# Side-chain swaps in a minibinder against a Streptomyces EVE domain protein

An arginine projects from a strand at this otherwise loop-rich site on an EVE domain-containing protein from Streptomyces. The loops add a second arginine, two prolines and a neighboring glutamate and leucine. The binder is an 80-residue minibinder that meets them with two helices.

Target sequence: MTIVQNWIYCLRPAQTLMDGELATKEWVSALSETLPDRELCLAARRYMEPGDRVWFYFATPVREIAALAEVRSAPYELPGGSGPRWKVAVALDPHATSALCDQPVPLVALANQHPQGVFRATAADLALLEAHAGLRRERAA

Starting binder: SAEEDVAEAEERIDDLEALAKSANKRLLEQIRGVFFALLEYLRKGYRDPKISPAIKAKIQALIDRVERLIREVEEQIRRQ

Folding the sequences together gives this model.
């Protein structure tokens, strides 16, 4: 039995994920609608596992969580730049991303007011994220 | 804090300015869009009555910088 981890992943406005295009909220939203099976290569934590969730926080000036992806690979090292870096392949969840684009989770609603890098969501933040993403339709018994 | 938020915005501007130096037209148009979003963000911050005059001055300097960068990016787009 594997416990699904939930990661908040900060995307900076100058960051690109593929093909030299900015990973903006608009680009991610369009990608999820047109190519939802496309895998994106992300910097990773060593302990990420396939099936984990990645909640994208779009950094200043956007300051919202507005997309969700699922980790599709174990972490792997890719030589480059100034040393080895951990990477994972992820794929956007088109339904959850659509819901989050309609009702994003703003920074002011998150526990961490200064999100940087990649970190685990708190239980309270996760409940809010799942509600906005439409992932929980029934009350827990 | 307000000072941390201003420093973060400045870092984002620095990154985008550096990226623009080697960007093609399509990427320049995306960068221009992000500069407009930064401009709106900074103007909203400037209007907050709770920030200090020192922070307002820093925000004004960043607004002026982004406005200049938008003009430079628009010129680069026209030349391509």
């Amino acid at each position: 039995m594997t416990i699904v981890q939930n990661w908040i992943y900060c995307l900076r406005p100058a960051q690109t994920l593929m093909d030299g295009e900015l990973a903006t909220k608009e680009w991610v939203s369009a990608l999820s609608e047109t190519l939802p099976d496309r895998e994106l290569c992300l910097a990773a934590r060593r302990y990420m596992e396939p099936g984990d969730r990645v909640w994208f926080y779009f950094a200043t000036p956007v300051r919202e969580i507005a997309a969700l992806a699922e980790v599709r690979s174990a972490p792997y090292e890719l030589p480059g730049g100034s040393g080895p870096r951990w990477k994972v392949a992820v794929a956007l969840d088109p339904h959850a991303t659509s819901a989050l684009c309609d009702q994003p989770v703003p920074l002011v609603a998150l526990a961490n007011q200064h999100p940087q890098g990649v970190f685990r969501a708190t239980a309270a933040d996760l409940a809010l994220l799942e509600a906005h993403a439409g992932l929980r339709r029934e009350r827990a018994a | 804090s307000a000072e941390e938020d201003v420093a973060e915005a400045e870092e984002r501007i620095d990154d985008l300015e550096a990226l623009a130096k080697s960007a093609n037209k399509r990427l320049l148009e995306q960068i221009r869009g992000v500069f407009f979003a930064l401009l709106e963000y900074l103007r909203k911050g400037y209007r907050d009555p709770k920030i200090s005059p020192a922070i307002k001055a820093k925000i004004q300097a960043l607004i002026d910088r982004v406005e200049r960068l938008i003009r430079e990016v628009e010129e680069q787009i026209r030349r391509q």

Every structure here is computed, and every gain, loss or unchanged result is an estimate rather than a measurement.

Target residues are always labeled as such, and all others belong to the binder. At the start, helix 1 sets D5 and E8 against target R63 and runs past target R12, P13 and A14. Helix 2 reaches from target E21 and L22 to target T60, P61 and R63. Each mutant is made from the current lead, initially the starting binder, and compared with it.

1. E4->A/D15->E gives a large predicted gain. Position 4 gives up a hydrogen bond to target H114, while position 15, which only grazed target A14, now forms a salt bridge with target R12. Glutamate's extra methylene probably brings the charge within reach, though the swaps are not tested separately. This mutant becomes the current lead.

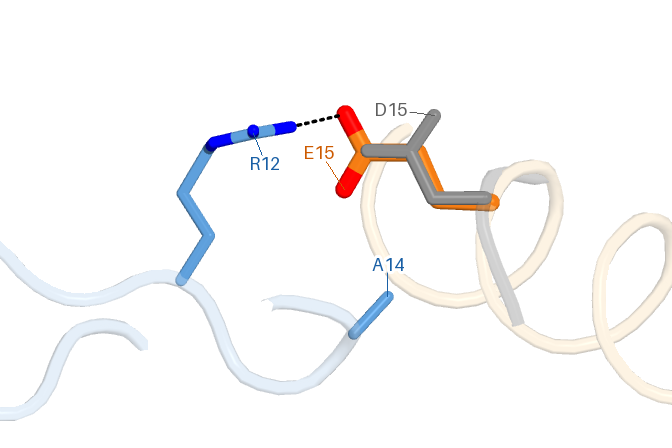
D15->E beside target R12 and A14, with the old side chain gray, the new one orange and target residues blue. In every panel, a dashed line is a polar contact in that particular model; the discussion ignores those that don't recur across predictions.

2. Q30->N/L38->Y brings a large predicted loss. N30 keeps the hydrogen bond to the backbone of target L22 but trades target E21 for target T24. Y38 still lies on target P61, adding contact with target P13 and a bond to the backbone of target T60. Meanwhile D5 loses its salt bridge to target R63 and E8 leaves target T60, which may outweigh the additions.

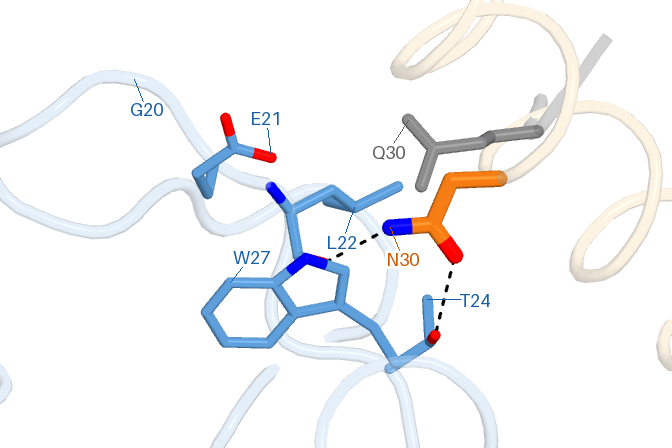
Q30->N among target E21, L22, T24 and W27.

3. With E8->Q/I31->Y, the predicted loss is large. E8 bonded to target T60 and paired with target R63, whereas neutral Q8 holds no lasting contact. The binder is modeled in a different position, where Y31 meets target A109, L128 and H132 instead of brushing target L22. Removing the charge may release the original site, or the ring may favor another.

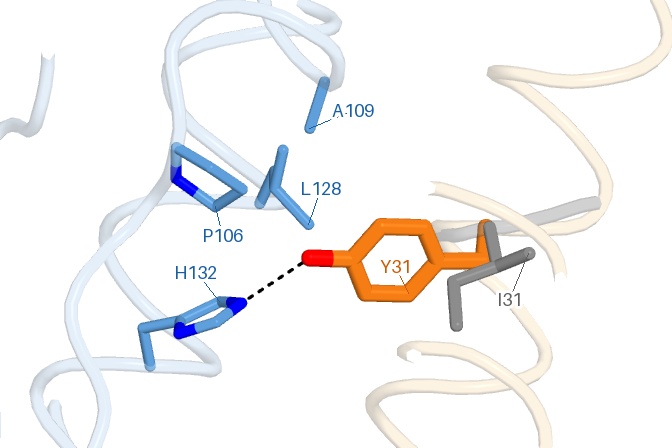
I31->Y near target A109, L128 and H132, with the old binder overlaid on the new pose.

4. E8->A/L19->V results in a large predicted loss. The binder can no longer be placed reliably, so the new contacts are unknown. Alanine cannot reproduce the polar bonds of E8 to target T60 and R63, a plausible cause, although valine also replaces a leucine that rested on target A14.

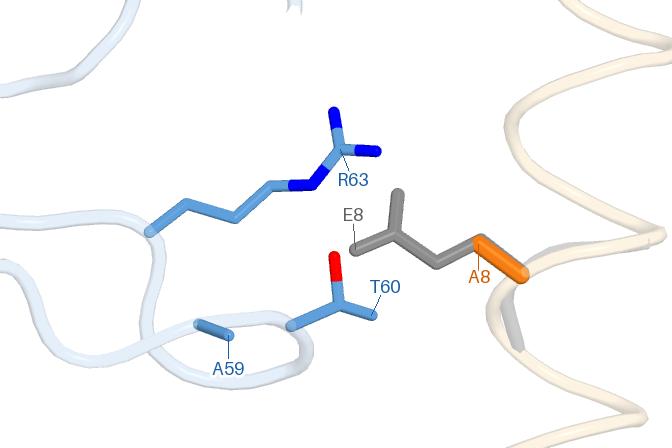
E8->A overlaid on the earlier pose, beside target A59, T60 and R63.

5. L38->F yields a predicted gain. Leucine touched only target P61, while phenylalanine covers target P13, T60 and P61, and L16 also settles against target P13. Aromatic faces tend to stack well on proline rings, which likely explains why this single swap helps. F38 is carried into the current lead.

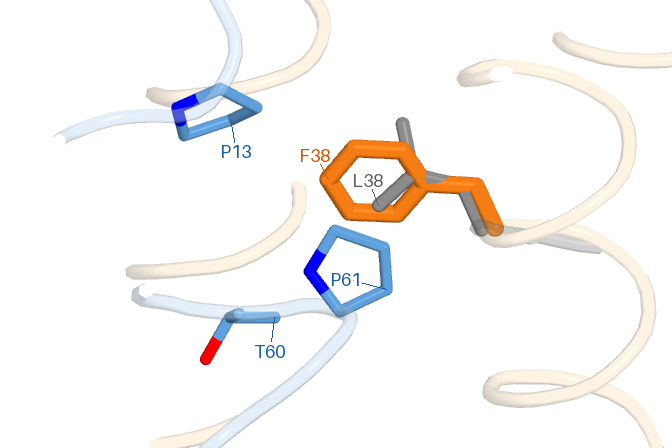
L38->F with target P13, T60 and P61.

6. A9->N produces a predicted loss. Both side chains merely skim target T60, so the local contacts do not explain it. Elsewhere F38 slips off target P13, perhaps because asparagine, a poorer helix former than alanine, alters how the helices sit.

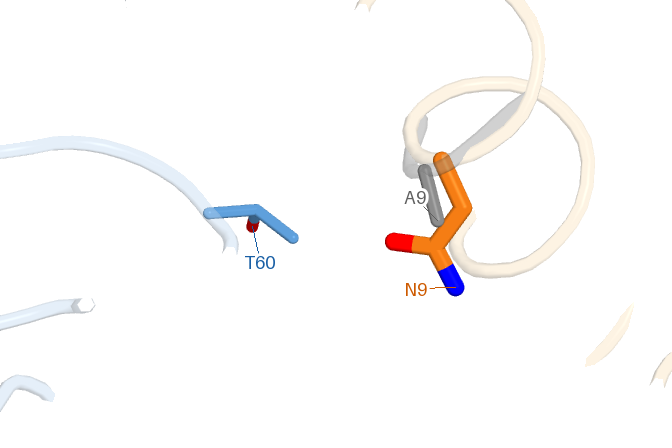
A9->N next to target T60.

7. For E8->T/L27->F, the result is a large predicted loss. No dependable binding arrangement emerges. Threonine is short and uncharged, so it cannot replace the salt bridge from E8 to target R63. Phenylalanine may also be too bulky where L27 lay against target L22.

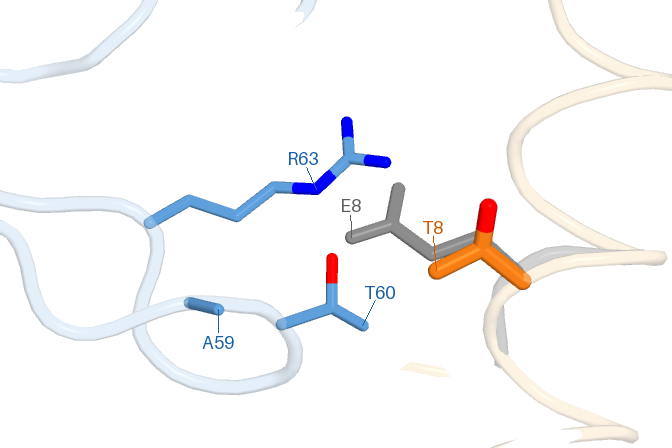
E8->T superimposed on the earlier pose, with target A59, T60 and R63.

8. E15->K/L16->R leads to a large predicted loss. E15 paired with target R12 and L16 covered target P13 and A14, but the mutant's placement is uncertain. Lysine would be expected to repel the target arginine, and R16 would put a charge on a small nonpolar patch.

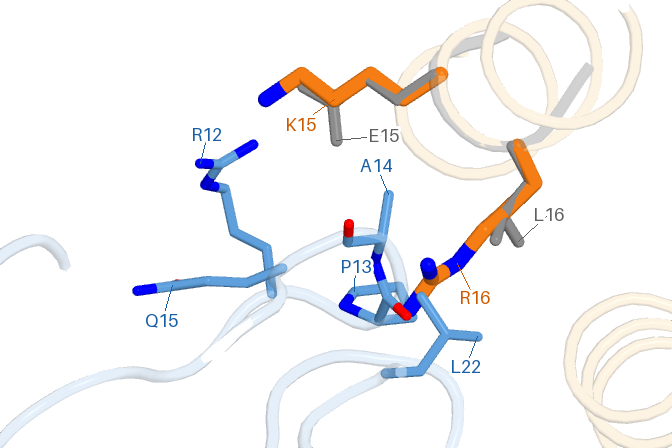
E15->K/L16->R overlaid on the earlier pose, near target R12, P13 and A14.

9. E15->R/Q30->M comes out as a predicted loss. The binder relocates, with R15 bonding to target Q113 and the backbone of target V108 and L110, and M30 resting on target P104 and P106. These replace the contacts with target R12, E21 and L22. Reversing the charge opposite target R12 may encourage the move.

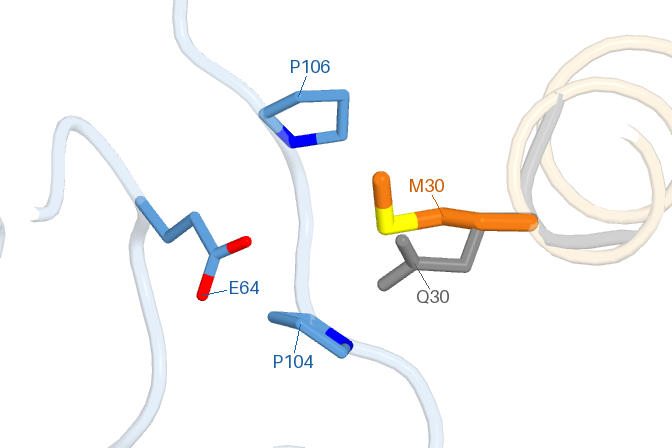
Q30->M near target E64, P104 and P106, with the old binder superimposed on the new pose.

10. E15->Y/Q30->I shows a large predicted loss. The model finds no convincing fit. Tyrosine lacks the charge that paired E15 with target R12, and the isoleucine side chain cannot hydrogen-bond to the backbone of target L22 as Q30 did. Losing a polar link on each helix is a likely cause.

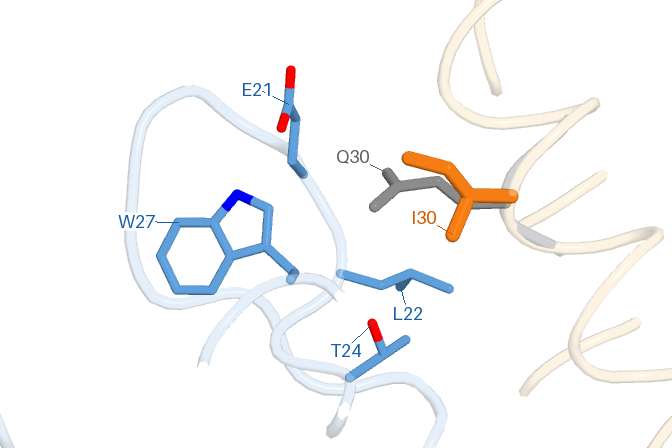
Q30->I placed on the earlier pose, among target E21, L22, T24 and W27.

11. E15->D/F38->Y incurs a large predicted loss. The shorter D15 loses target R12 and only brushes target A14. Y38 stays on target T60 and P61 and bonds to the threonine's backbone, but leaves target P13. Although A37 gains contact with target P61, E8 loses its bonds to target T60 and R63. Mutant 2 also disturbed E8, suggesting that accommodating the tyrosine hydroxyl displaces helix 1.

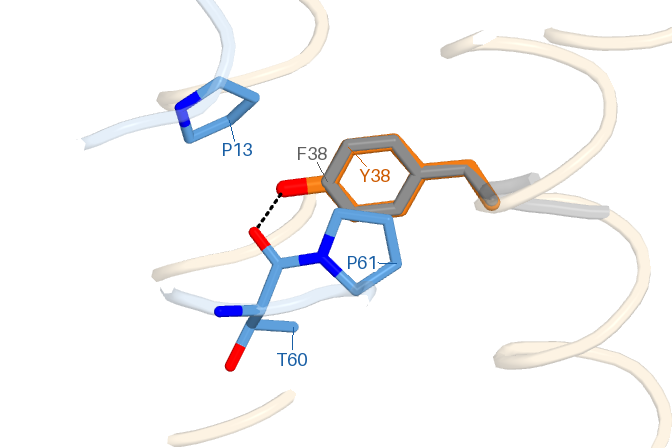
F38->Y beside target P13, T60 and P61.

12. From A9->R/L19->P comes a large predicted loss. The complex is too uncertain to show new contacts. Proline probably distorts helix 1 where L19 met target A14, and arginine brings bulk and positive charge to a position close to target T60 and R63. Either could be responsible.

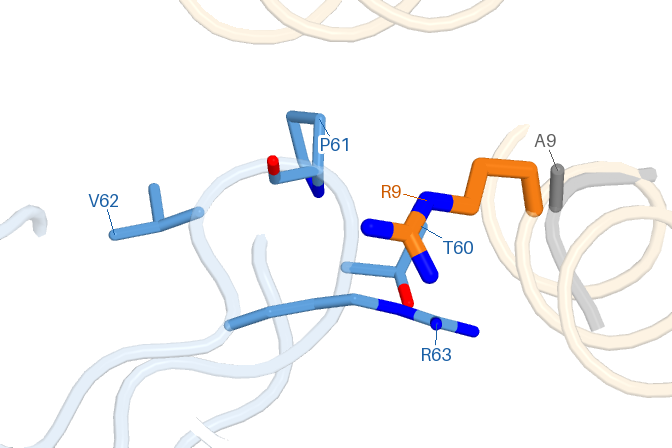
A9->R overlaid on the earlier pose, with target T60, P61, V62 and R63.

13. L19->Y gives a large predicted loss. Leucine sat against target A14, and with tyrosine the binder has no well-defined placement. As this is the only swap, the likely reading is that a large ring with a polar tip fits poorly beside this target loop.

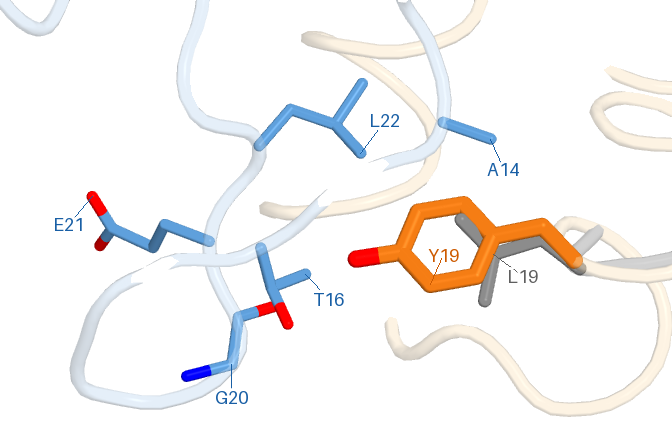
L19->Y set on the earlier pose, near target A14, T16 and L22.

14. With Q30->L/F38->Y, there is a large predicted loss. No trustworthy complex is modeled. Leucine removes the amide that bonded to the backbone of target L22, and tyrosine adds a hydroxyl to the ring lying on target P13, T60 and P61. Their separate effects are unknown.

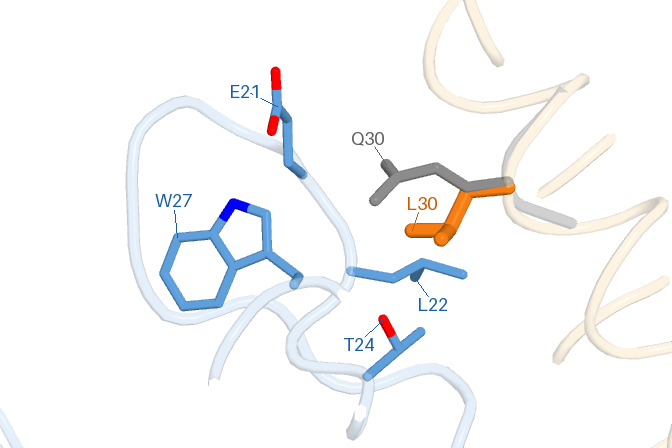
Q30->L superimposed on the earlier pose, beside target E21, L22, T24 and W27.

15. A37->D/F38->Y registers a large predicted loss. The binder's position is again unresolved. A37 lay at the edge of target P61, where a carboxylate would probably be costly to bury. Every mutant carrying Y38 has fared poorly, which casts suspicion on the hydroxyl, although it always comes with a second swap.

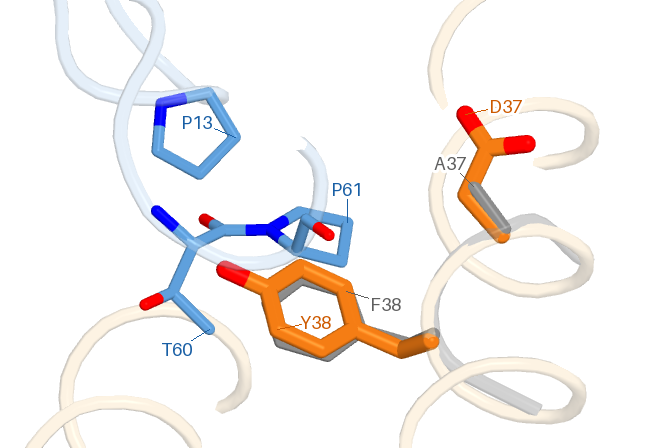
A37->D/F38->Y overlaid on the earlier pose, with target P13, T60 and P61.

16. A9->L/I31->V ends in a large predicted loss. Both positions remain marginal to the interface, L9 near target T60 and P61 and V31 near target L22. However, F38 no longer presses on target T60, nor Y41 on target R63. The changes in size may shift how the helices sit, but the swapped residues' own contacts explain little.

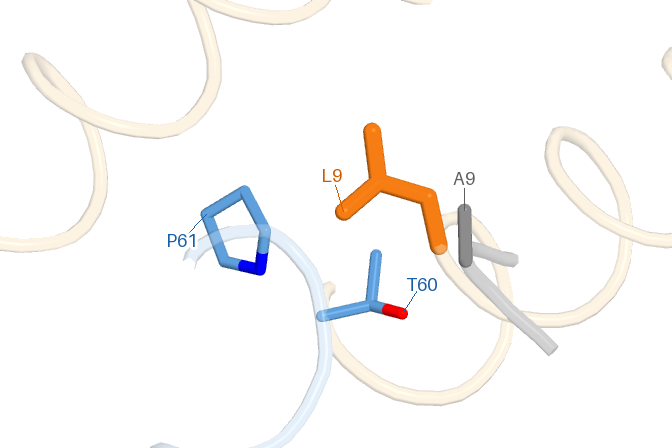
A9->L next to target T60 and P61.

17. R12->N/L19->A brings a predicted gain. Binder R12 lay against target R12 and P13, putting two positive charges close together. N12 keeps the proline contact and adds a hydrogen bond to the backbone of target T60. A19 lets go of target A14, and V34 now meets target P61. Reduced repulsion and the new bond are plausible reasons, though neither swap is isolated. Both enter the current lead.

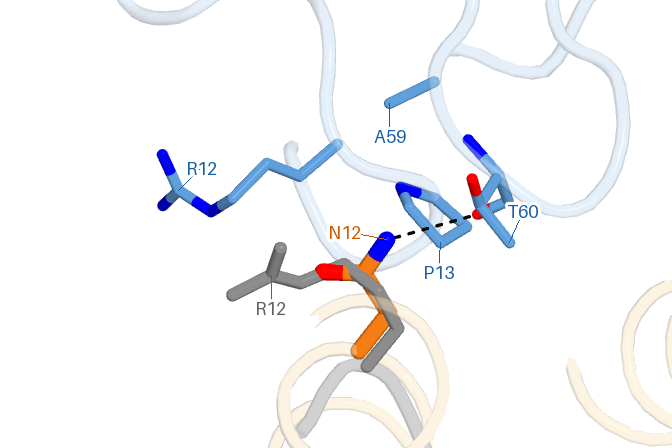
R12->N among target R12, P13, A59 and T60.

18. F38->M leaves the prediction essentially unchanged. Methionine covers target T60 and P61, just as phenylalanine does in the current lead, while R26 loses its close packing with target E21. A long, flexible nonpolar side chain can apparently stand in for the ring here. F38 is retained.

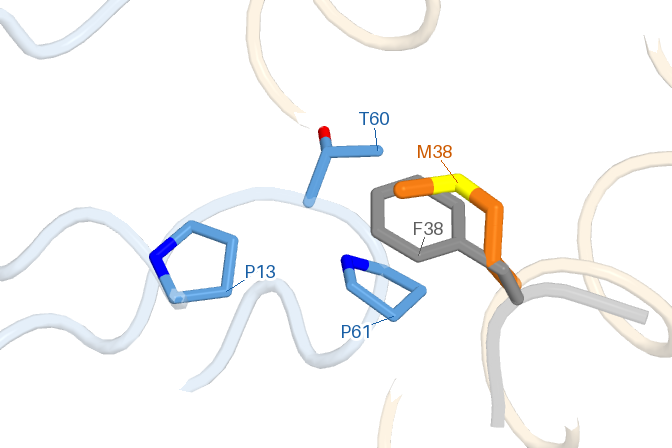
F38->M with target P13, T60 and P61.

19. R26->S/Q30->K gives neither a clear predicted gain nor a loss. S26 drops the salt bridge to target E21, and K30 forms one in its place while giving up the glutamine's contacts with target L22. Handing the charge along the helix may compensate for what is removed. The current lead stays as it is.

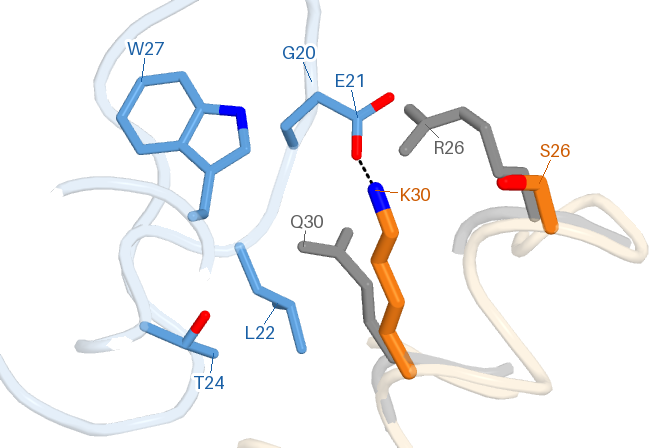
R26->S/Q30->K near target E21, L22, T24 and W27.

The best design overall is mutant 17, which carries E4->A/R12->N/D15->E/L19->A/L38->F. It shows a large predicted gain over the start, and its interface is modeled with confidence.

Final binder: SAEADVAEAEENIDELEAAAKSANKRLLEQIRGVFFAFLEYLRKGYRDPKISPAIKAKIQALIDRVERLIREVEEQIRRQ

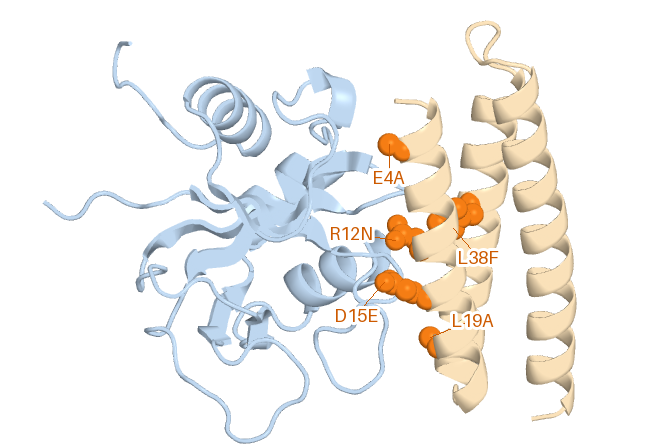
The whole final complex, with the target pale blue, the binder pale orange and side chains that differ from the start as orange spheres.

## What the predictions favor

On helix 1, the predictions favor acids facing the two target arginines: D5 and E8 for target R63, and the longer glutamate rather than aspartate at position 15 for target R12. Every mutant replacing E8 or E15 shows a predicted loss, though each includes another swap. Between them, the best design has a neutral N12 bonding to the backbone of target T60, while nonpolar L16 covers target P13 and A14.

On helix 2, they favor a hydrophobic surface around target P61, made of V34, phenylalanine or methionine at position 38, and Y41, which also hydrogen-bonds to target R63. L27 and Q30 hold target L22, and R26 pairs with target E21, although S26 with K30 serves about as well. The contacts of E4 and L19 appear dispensable, since both positions end as alanine.

The predictions argue against positive charge facing target R12, larger side chains at position 9, tyrosine or proline at position 19, and probably tyrosine at position 38. Nonpolar replacements for Q30 also appear only in losing pairs. Of these warnings, only those for N9 and Y19 rest on single swaps.